Designing a minibinder against a Spirosoma response regulator

The target, a Spirosoma response regulator or possibly one domain of it: METYVVNRSIVILVIENNPDQQLLIGYSLRTSIPQAKLNFATTANEALRYLYECSAGQLPCPKLILLNTHPSQGESGWQLLKELRTRYPRLPVLVLSAQHDPDFIRQSYEFGANSFIVKPQNLEGWELQFKRLAIYWLGVVTLPPAY

The starting binder, 75 residues long: QTIDEAKVEVDKIERDFKEGKDPDKVLRAAIQQRAFARAPLRTANPEEARRLHALNRILRPIAIALEAIIERLNQ

Co-folded model of the target and the binder:
């Protein structure tokens, strides 16, 4: 069998409403984790509907969620995080934001984030962050270099 | 990066796309130019803002088309 199909797909749900950010995140994830399949949701309702359908067996369930948040969203940004943690406690939610304020980061963990990723300033930074994500959260690489 | 330098880079990206050059390299250049190198629109005068918006309107469909092509090739 010259080509083997790895039948296991790793689904990542990305909650991001900005289409330029979706292109950036999509490019960076596919470059860093080529076996991942990405699904985008632009709203909380769209994300929750997708998760309901996957738990009912109608769609593949994601292995993790990337949730974009910004302080300008106020409490509504955290409401989705709380609901995800309540309804899907075994599904990791990684918060993704340009904000670096320690109080904002602490709030994300108080509302149930499993990790917080500060948006990098260049493509190399995005690729490195997503390779680290793959190792830690998805188990995609068995041994890092230099170990 | 100045607006004139951005225009030169966008023109190169558009030419490379139309000529069917290496789609991954063209996509990377388009994302880099669009996401990280454009001048801030908030401080631009109206003519500068029109030029910046025109450059972004060129790049977005190129990036979408190449992303779809590359995704299909990689399965």
């Amino acid at each position: 069998m010259e080509t083997y199909v790895v039948n296991r797909s790793i689904v990542i749900l990305v909650i991001e409403n900005n289409p330029d950010q979706q292109l950036l995140i999509g490019y960076s994830l596919r470059t860093s984790i080529p076996q991942a399949k990405l699904n985008f949701a632009t709203t909380a309702n769209e994300a929750l509907r997708y998760l309901y359908e996957c738990s009912a067996g109608q769609l593949p369930c994601p292995k993790l969620i990337l949730l974009n948040t910004h302080p300008s969203q106020g409490e509504s940004g955290w409401q989705l995080l709380k609901e995800l943690r309540t309804r899907y406690p075994r599904l990791p939610v990684l918060v993704l934001s340009a904000q670096h304020d320690p109080d904002f980061i602490r709030q994300s963990y108080e509302f149930g984030a499993n990790s917080f990723i500060v948006k990098p300033q260049n493509l190399e930074g995005w690729e490195l962050q997503f390779k680290r994500l793959a190792i830690y959260w998805l188990g995609v690489v068995t041994l890092p270099p230099a170990y | 990066q100045t607006i004139d330098e951005a225009k030169v880079e966008v023109d190169k990206i558009e030419r490379d796309f139309k000529e069917g050059k290496d789609p991954d390299k063209v996509l990377r250049a388009a994302i880099q130019q669009r996401a990280f190198a454009r001048a801030p629109l908030r401080t631009a005068n109206p003519e500068e803002a029109r030029r910046l918006h025109a450059l972004n309107r060129i790049l977005r469909p190129i990036a979408i088309a190449l992303e779809a092509i590359i995704e299909r090739l990689n399965q």

The site on the target included the helical residues Pro19, Asp20, Gln21, Leu23, Leu24, Tyr27, Arg30, Leu123, Glu124 and Glu127, along with loop residues Ala98 and Lys119 through Asn122. Every structure and binding outcome below was computed, and none was measured. Each round mutated the best binder so far, called the template, and was judged against it.

1. N56L changed an asparagine in binder helix 3. The starting binder had no reliable placement on the target, so Asn56 had no assignable contacts. The variant was predicted to bind much better and became the template. Leu56 made no consistent target contact, which left the gain unexplained, although leucine's greater preference for helices may have helped.

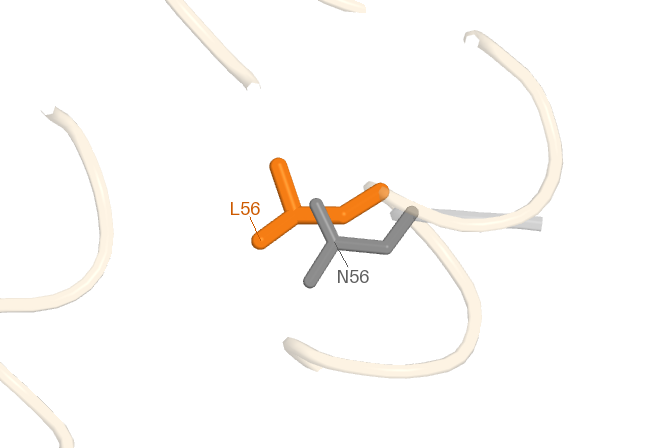
N56L, with the old side chain gray and the new one orange; target residues, blue in these close-ups, are too distant to appear here. The close-ups each come from a single predicted structure, whose polar contacts are dashed; the text counts only contacts that most of the models share.

2. E67I replaced a helix 3 glutamate that formed a salt bridge with the target's Arg30. Modelled binding was far looser, and the template stayed. The variant could not be placed with confidence. Isoleucine cannot pair with arginine, so the bridge had probably helped to position the binder.

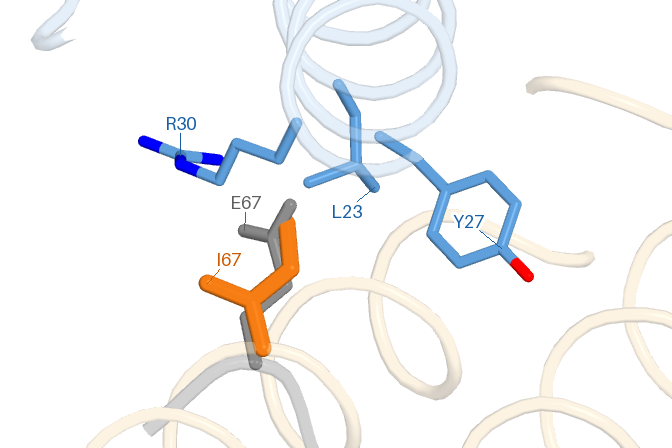
E67I with the target's Leu23, Tyr27 and Arg30.

3. R38L/I64Y altered Arg38 in helix 2, which was salt-bridged to the target's Asp20, and Ile64 in helix 3, which had no regular partner. Taken together, the mutations strongly favored predicted binding, and both were carried forward. Leu38 had no stable contact, while Tyr64 and the binder's Glu67 now lay against the target's Leu23. Covering that leucine may have outweighed the lost bridge, but this round could not divide the credit between the mutations.

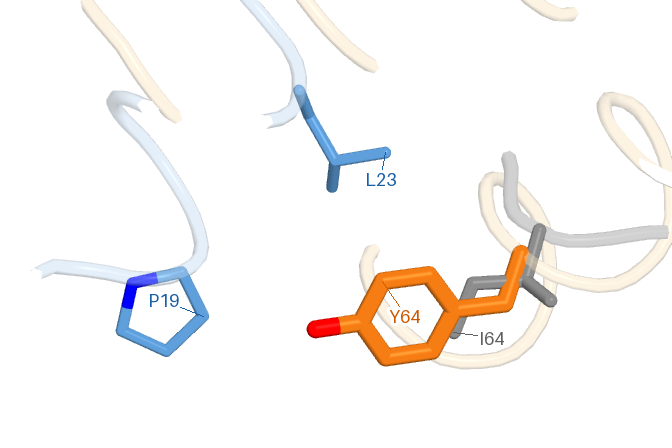
I64Y with the target's Pro19 and Leu23.

4. I31L swapped isomers in helix 2, where Ile31 rested on the target's Leu23, Leu24 and Tyr27. The variant lost predicted affinity and was set aside. The binder shifted: Leu31 met the target's Tyr27 and Leu123, and binder Phe36 left the target's Leu24 and Gln121. New contacts from binder Gln32 and Arg34 did not compensate. Shape evidently mattered here as well as hydrophobicity.

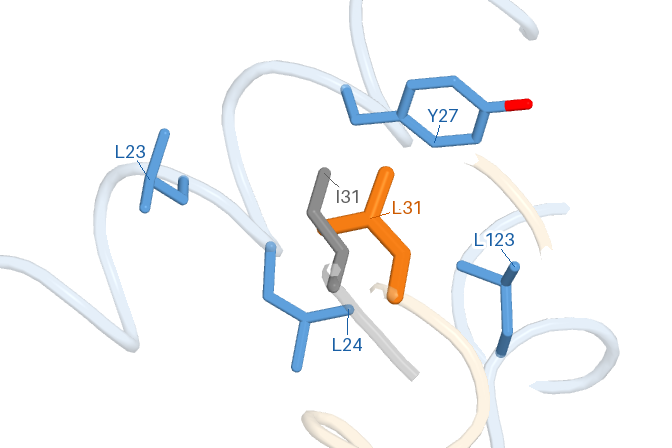
I31L with the target's Leu23, Leu24, Tyr27 and Leu123.

5. L27V shortened a helix 2 leucine that leaned on the target's Tyr27. This variant was predicted to bind far less tightly than the template. Val27 only grazed the ring, and binder Arg60 lost its salt bridge to the target's Asp20, though binder Tyr64 gained a hydrogen bond to the target's Pro19 backbone. Valine was probably too short, and it also suits helices less well.

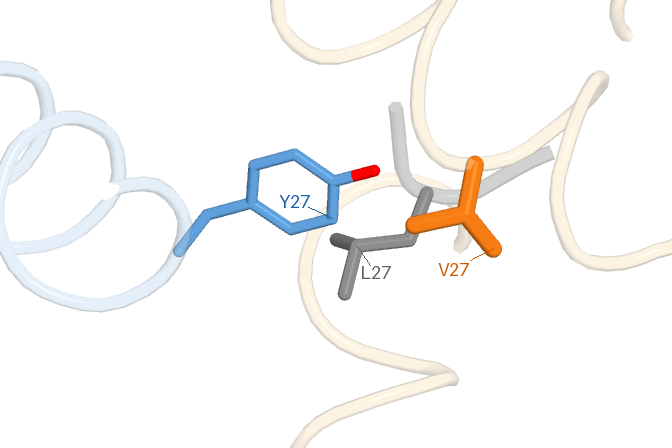
L27V with the target's Tyr27.

6. I31Q put an amide where Ile31 touched the target's Leu23, Leu24 and Tyr27. Introducing it brought a steep decline in computed binding, so Ile31 stayed. No trustworthy pose emerged. A polar group among these nonpolar side chains would likely give up its water without finding good hydrogen bonds in return.

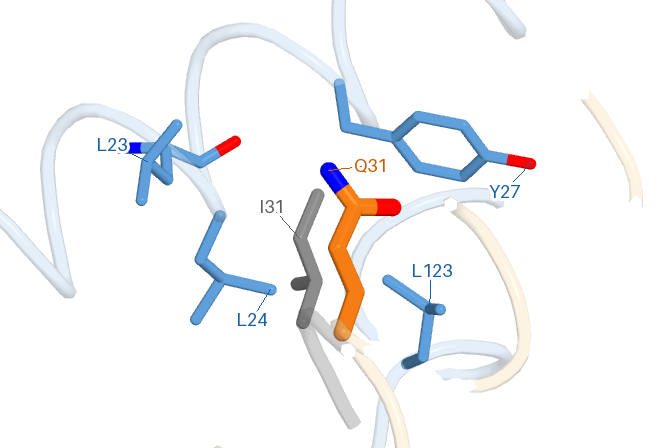
I31Q, overlaid on the template's pose, with the target's Leu23, Leu24, Tyr27 and Leu123.

7. Y64V removed the ring that sat against the target's Leu23. The variant was predicted to bind worse and was dropped. Val64 made no lasting contact, and a new hydrogen bond from binder Arg28 to the target's Tyr27 did not make up for it. Since isoleucine had also failed to engage the target, tyrosine's reach probably contributed to the gain in round 3.

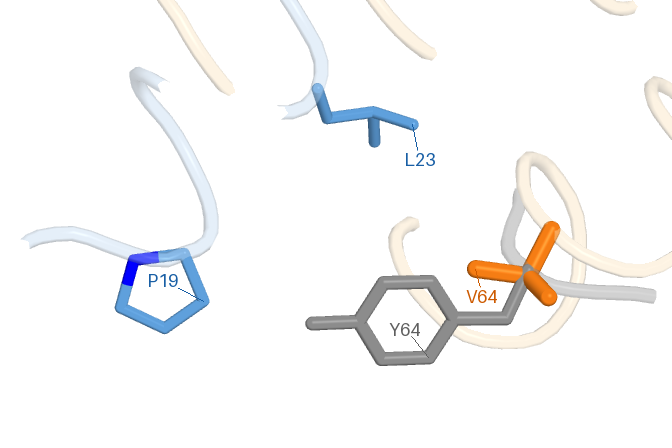
Y64V with the target's Pro19 and Leu23.

8. Q32E added a charge in helix 2, where Gln32 contacted the target's Leu123. Modelled binding was tighter, and Glu32 entered the template. It kept that contact but lay near the target's Glu124, a pairing that should repel. The contacts therefore did not account for the improvement.

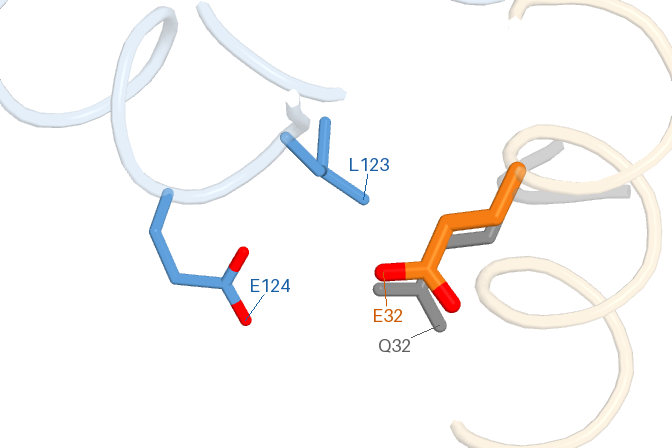
Q32E with the target's Leu123 and Glu124.

9. R34Y replaced a helix 2 arginine that lay along the target's Asp20 and formed a salt bridge with it. On its own, the mutation strongly disfavored predicted binding and was not kept. Tyr34 touched the target's Asp20 and Leu23 and hydrogen-bonded to the Asp20 backbone. Among other rearrangements, binder Asp24 left the target's Tyr27, and binder Ala35 left its Leu24. The neutral ring was apparently a poor substitute for the charge pair.

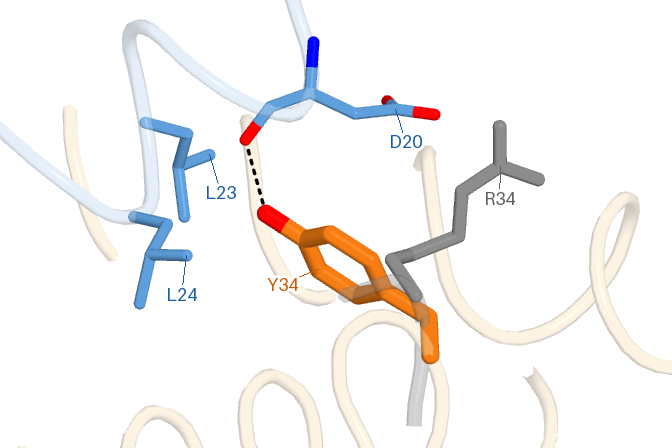
R34Y with the target's Asp20, Leu23 and Leu24.

10. R28M changed a helix 2 arginine that packed against the target's Tyr27 and Leu123 and bridged to its Glu124 and Glu127. The variant lost much of its expected affinity, and Arg28 stayed. Its position on the target became uncertain. Methionine retains a long nonpolar chain, so the missing positive charge was the likely cause.

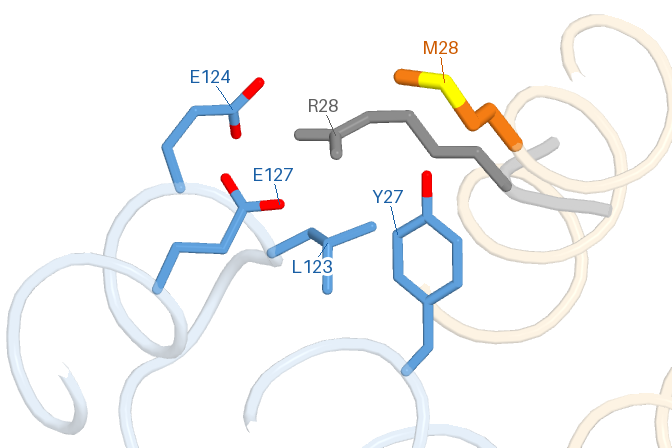
R28M, overlaid on the template's pose, with the target's Tyr27, Leu123, Glu124 and Glu127.

11. L27F/R34I changed both the leucine against the target's Tyr27 and the arginine paired with its Asp20. The variant was predicted to bind far less tightly than the template, and neither mutation was kept. It had no dependable pose. Losing the charge at position 34 could have been enough, as round 9 suggested, so Phe27 could not be judged separately.

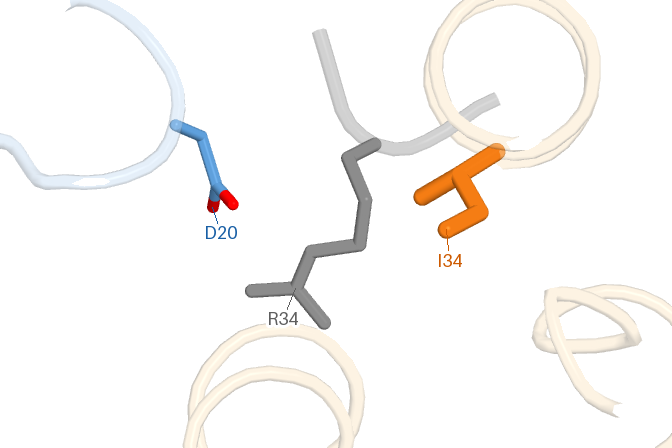
R34I, overlaid on the template's pose, with the target's Asp20.

12. E67M replaced the glutamate that touched the target's Leu23 and bridged to its Arg30. The result was a large drop in computed binding, leaving the template unchanged. Met67 lay against the target's Tyr27 and Arg30, while binder Asp24 lost Tyr27 and binder Ile31 lost Leu23. With isoleucine and methionine both faring badly, this position appeared to need the negative charge.

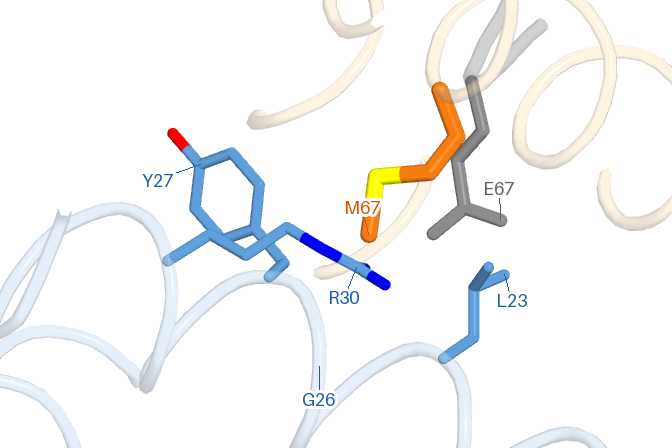
E67M with the target's Leu23, Gly26, Tyr27 and Arg30.

13. P40K replaced a helix 2 proline that had no persistent target contact. The variant was predicted to bind better and became the template. Lys40 had no such contact either, but binder Ile31, Arg34 and Ala35 gained contacts with the target's Leu123, Leu23 and Asn122, respectively. Binder Asp24 let go of the target's Tyr27, and Arg28 lost its bridge to the target's Glu124. Proline lacks the backbone NH that a helix uses for hydrogen bonding, so its removal may have let helix 2 settle more favorably.

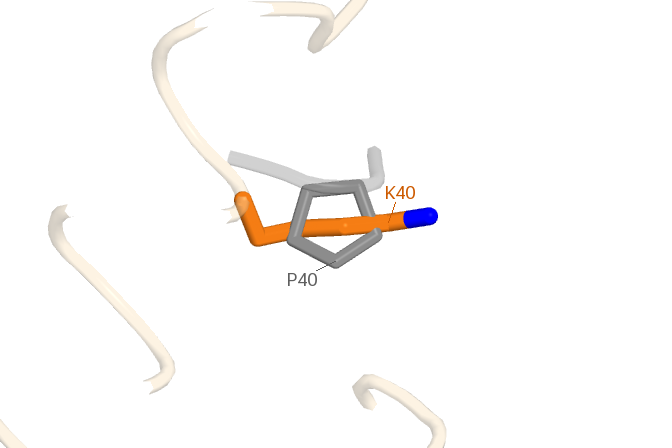
P40K, with no target residue near enough to be drawn.

14. R60N shortened a helix 3 arginine that touched the target's Pro19 and formed a salt bridge with its Asp20. Modelled binding was much looser, so Arg60 was retained. The binder adopted a different pose, in which Asn60 had no consistent partner. Lacking both length and charge, asparagine probably could not anchor helix 3 at Asp20.

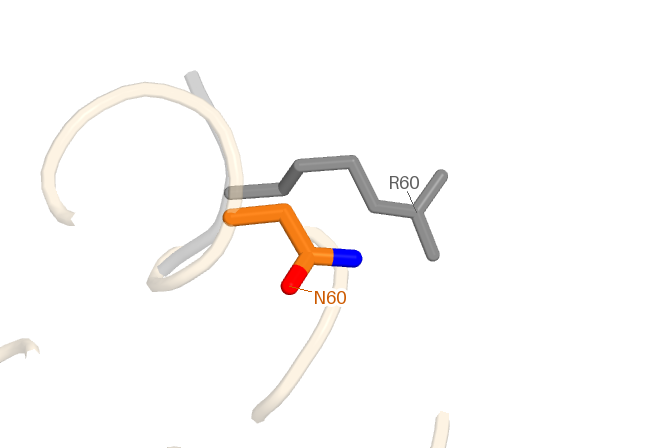
R60N, with the template overlaid on the variant's pose and no target residue near enough to be drawn.

15. A35L enlarged a helix 2 alanine nestled against the target's Leu24, Asn122 and Leu123. This mutation weighed heavily against predicted binding and was discarded. Leu35 kept the same neighbors, and binder Arg34 and Tyr64 gained hydrogen bonds to the target's backbone. However, binder Ile31 lost the target's Leu24, and binder Leu38 lost its Asp20 and Gln21. The extra bulk seemed to prop the helix away from the surface.

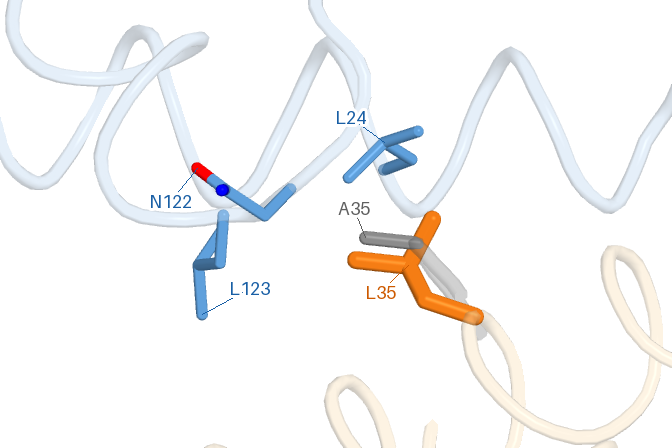
A35L with the target's Leu24, Asn122 and Leu123.

16. I31Q was tried on the newer template, where Ile31 touched the target's Leu123 as well as Leu23, Leu24 and Tyr27. The variant lost a great deal of predicted affinity and was rejected. As in round 6, it had no convincing placement, suggesting that the intervening mutations had not relaxed the need for a nonpolar residue here.

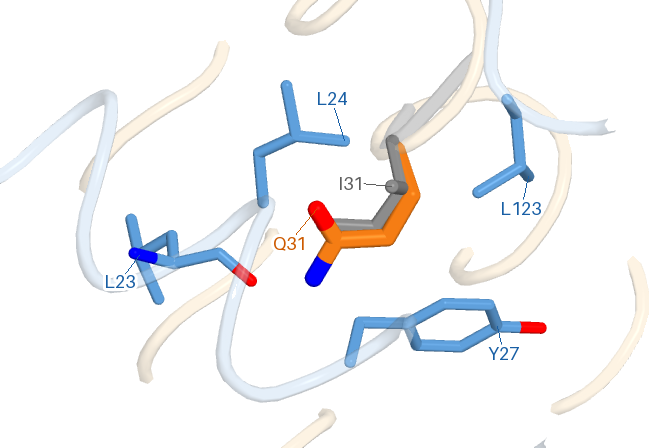
I31Q, overlaid on the newer template's pose, with the target's Leu23, Leu24, Tyr27 and Leu123.

17. R28I/A35L changed Arg28, which contacted the target's Tyr27 and Leu123 and bridged to Glu127, together with Ala35, which met the target's Leu24, Asn122 and Leu123. The pair was predicted to bind far less tightly than the template, which stayed. No clear pose was found. Charge loss at 28 and bulk at 35 had each been costly alone, so either or both could have been responsible.

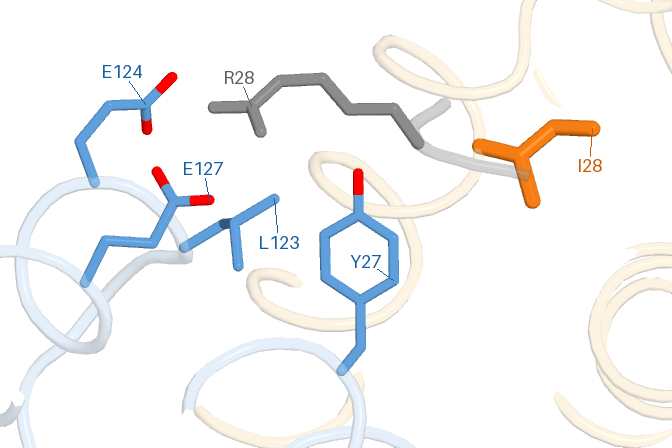
R28I, overlaid on the template's pose, with the target's Tyr27, Leu123, Glu124 and Glu127.

18. A35W placed an indole ring where Ala35 met the target's Leu24, Asn122 and Leu123. Computed binding fell sharply, and alanine was kept. The pose shifted, with Trp35 lying on the target's Asp20, Leu23 and Leu24 and hydrogen-bonding to the Asp20 backbone. Binder Ile31, Arg34 and Leu38 each lost packing. Like leucine, tryptophan was probably too large for the space.

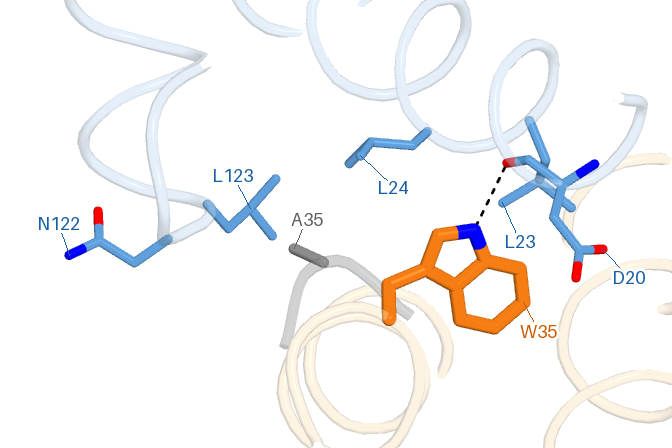
A35W with the target's Asp20, Leu23, Leu24, Asn122 and Leu123.

19. E32D shortened the glutamate that touched the target's Leu123 and sat near its Glu124. The variant was predicted to bind about as well, and the template stayed. Asp32 still met Leu123, without the close approach to Glu124. Any relief of repulsion may have been offset by aspartate's weaker preference for helices.

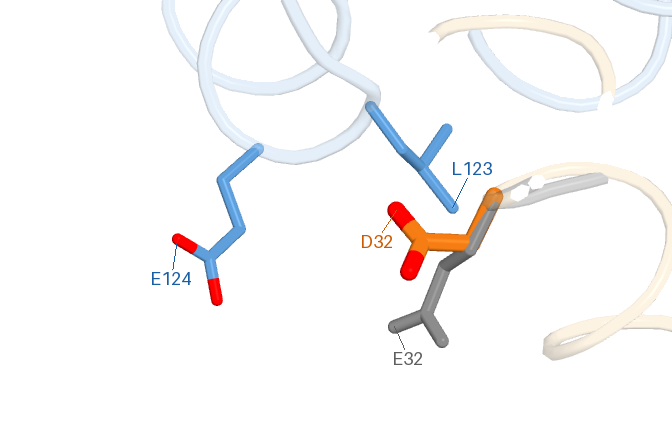
E32D with the target's Leu123 and Glu124.

The best design was the template from round 13, carrying Q32E/R38L/P40K/N56L/I64Y. It had a confidently modelled interface and was predicted to bind far better than the starting binder.

Its sequence: QTIDEAKVEVDKIERDFKEGKDPDKVLRAAIEQRAFALAKLRTANPEEARRLHALLRILRPIAYALEAIIERLNQ

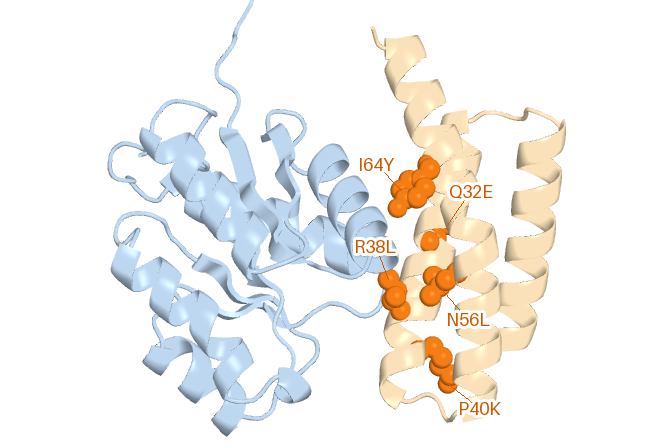
The final complex, with the target pale blue, the binder pale orange and the side chains that differ from the start as orange spheres.

The predictions favored a closely fitted nonpolar center on the target's Leu23, Leu24, Tyr27 and Leu123. Binder helix 2 supplied it with isoleucine at 31, leucine at 27 and a small alanine at 35, while a long aromatic side chain at 64 reached Leu23 from helix 3. In the final model, binder Leu38 and Leu56 also met the target's Asp20, and binder Arg42 hydrogen-bonded to the target's loop backbone at Lys119 and Pro120, though Arg42 was never varied.

Around that center, the predictions favored complementary charges: binder arginines at 34 and 60 for the target's Asp20, an arginine at 28 for its Glu127, and a glutamate at 67 for its Arg30. Either acidic residue served at binder position 32, and lysine was preferred to proline at 40. The changes they disfavored were neutralizing those four charged binder positions, shortening 27 or 64, making 31 polar or altering its branching, and adding bulk at 35.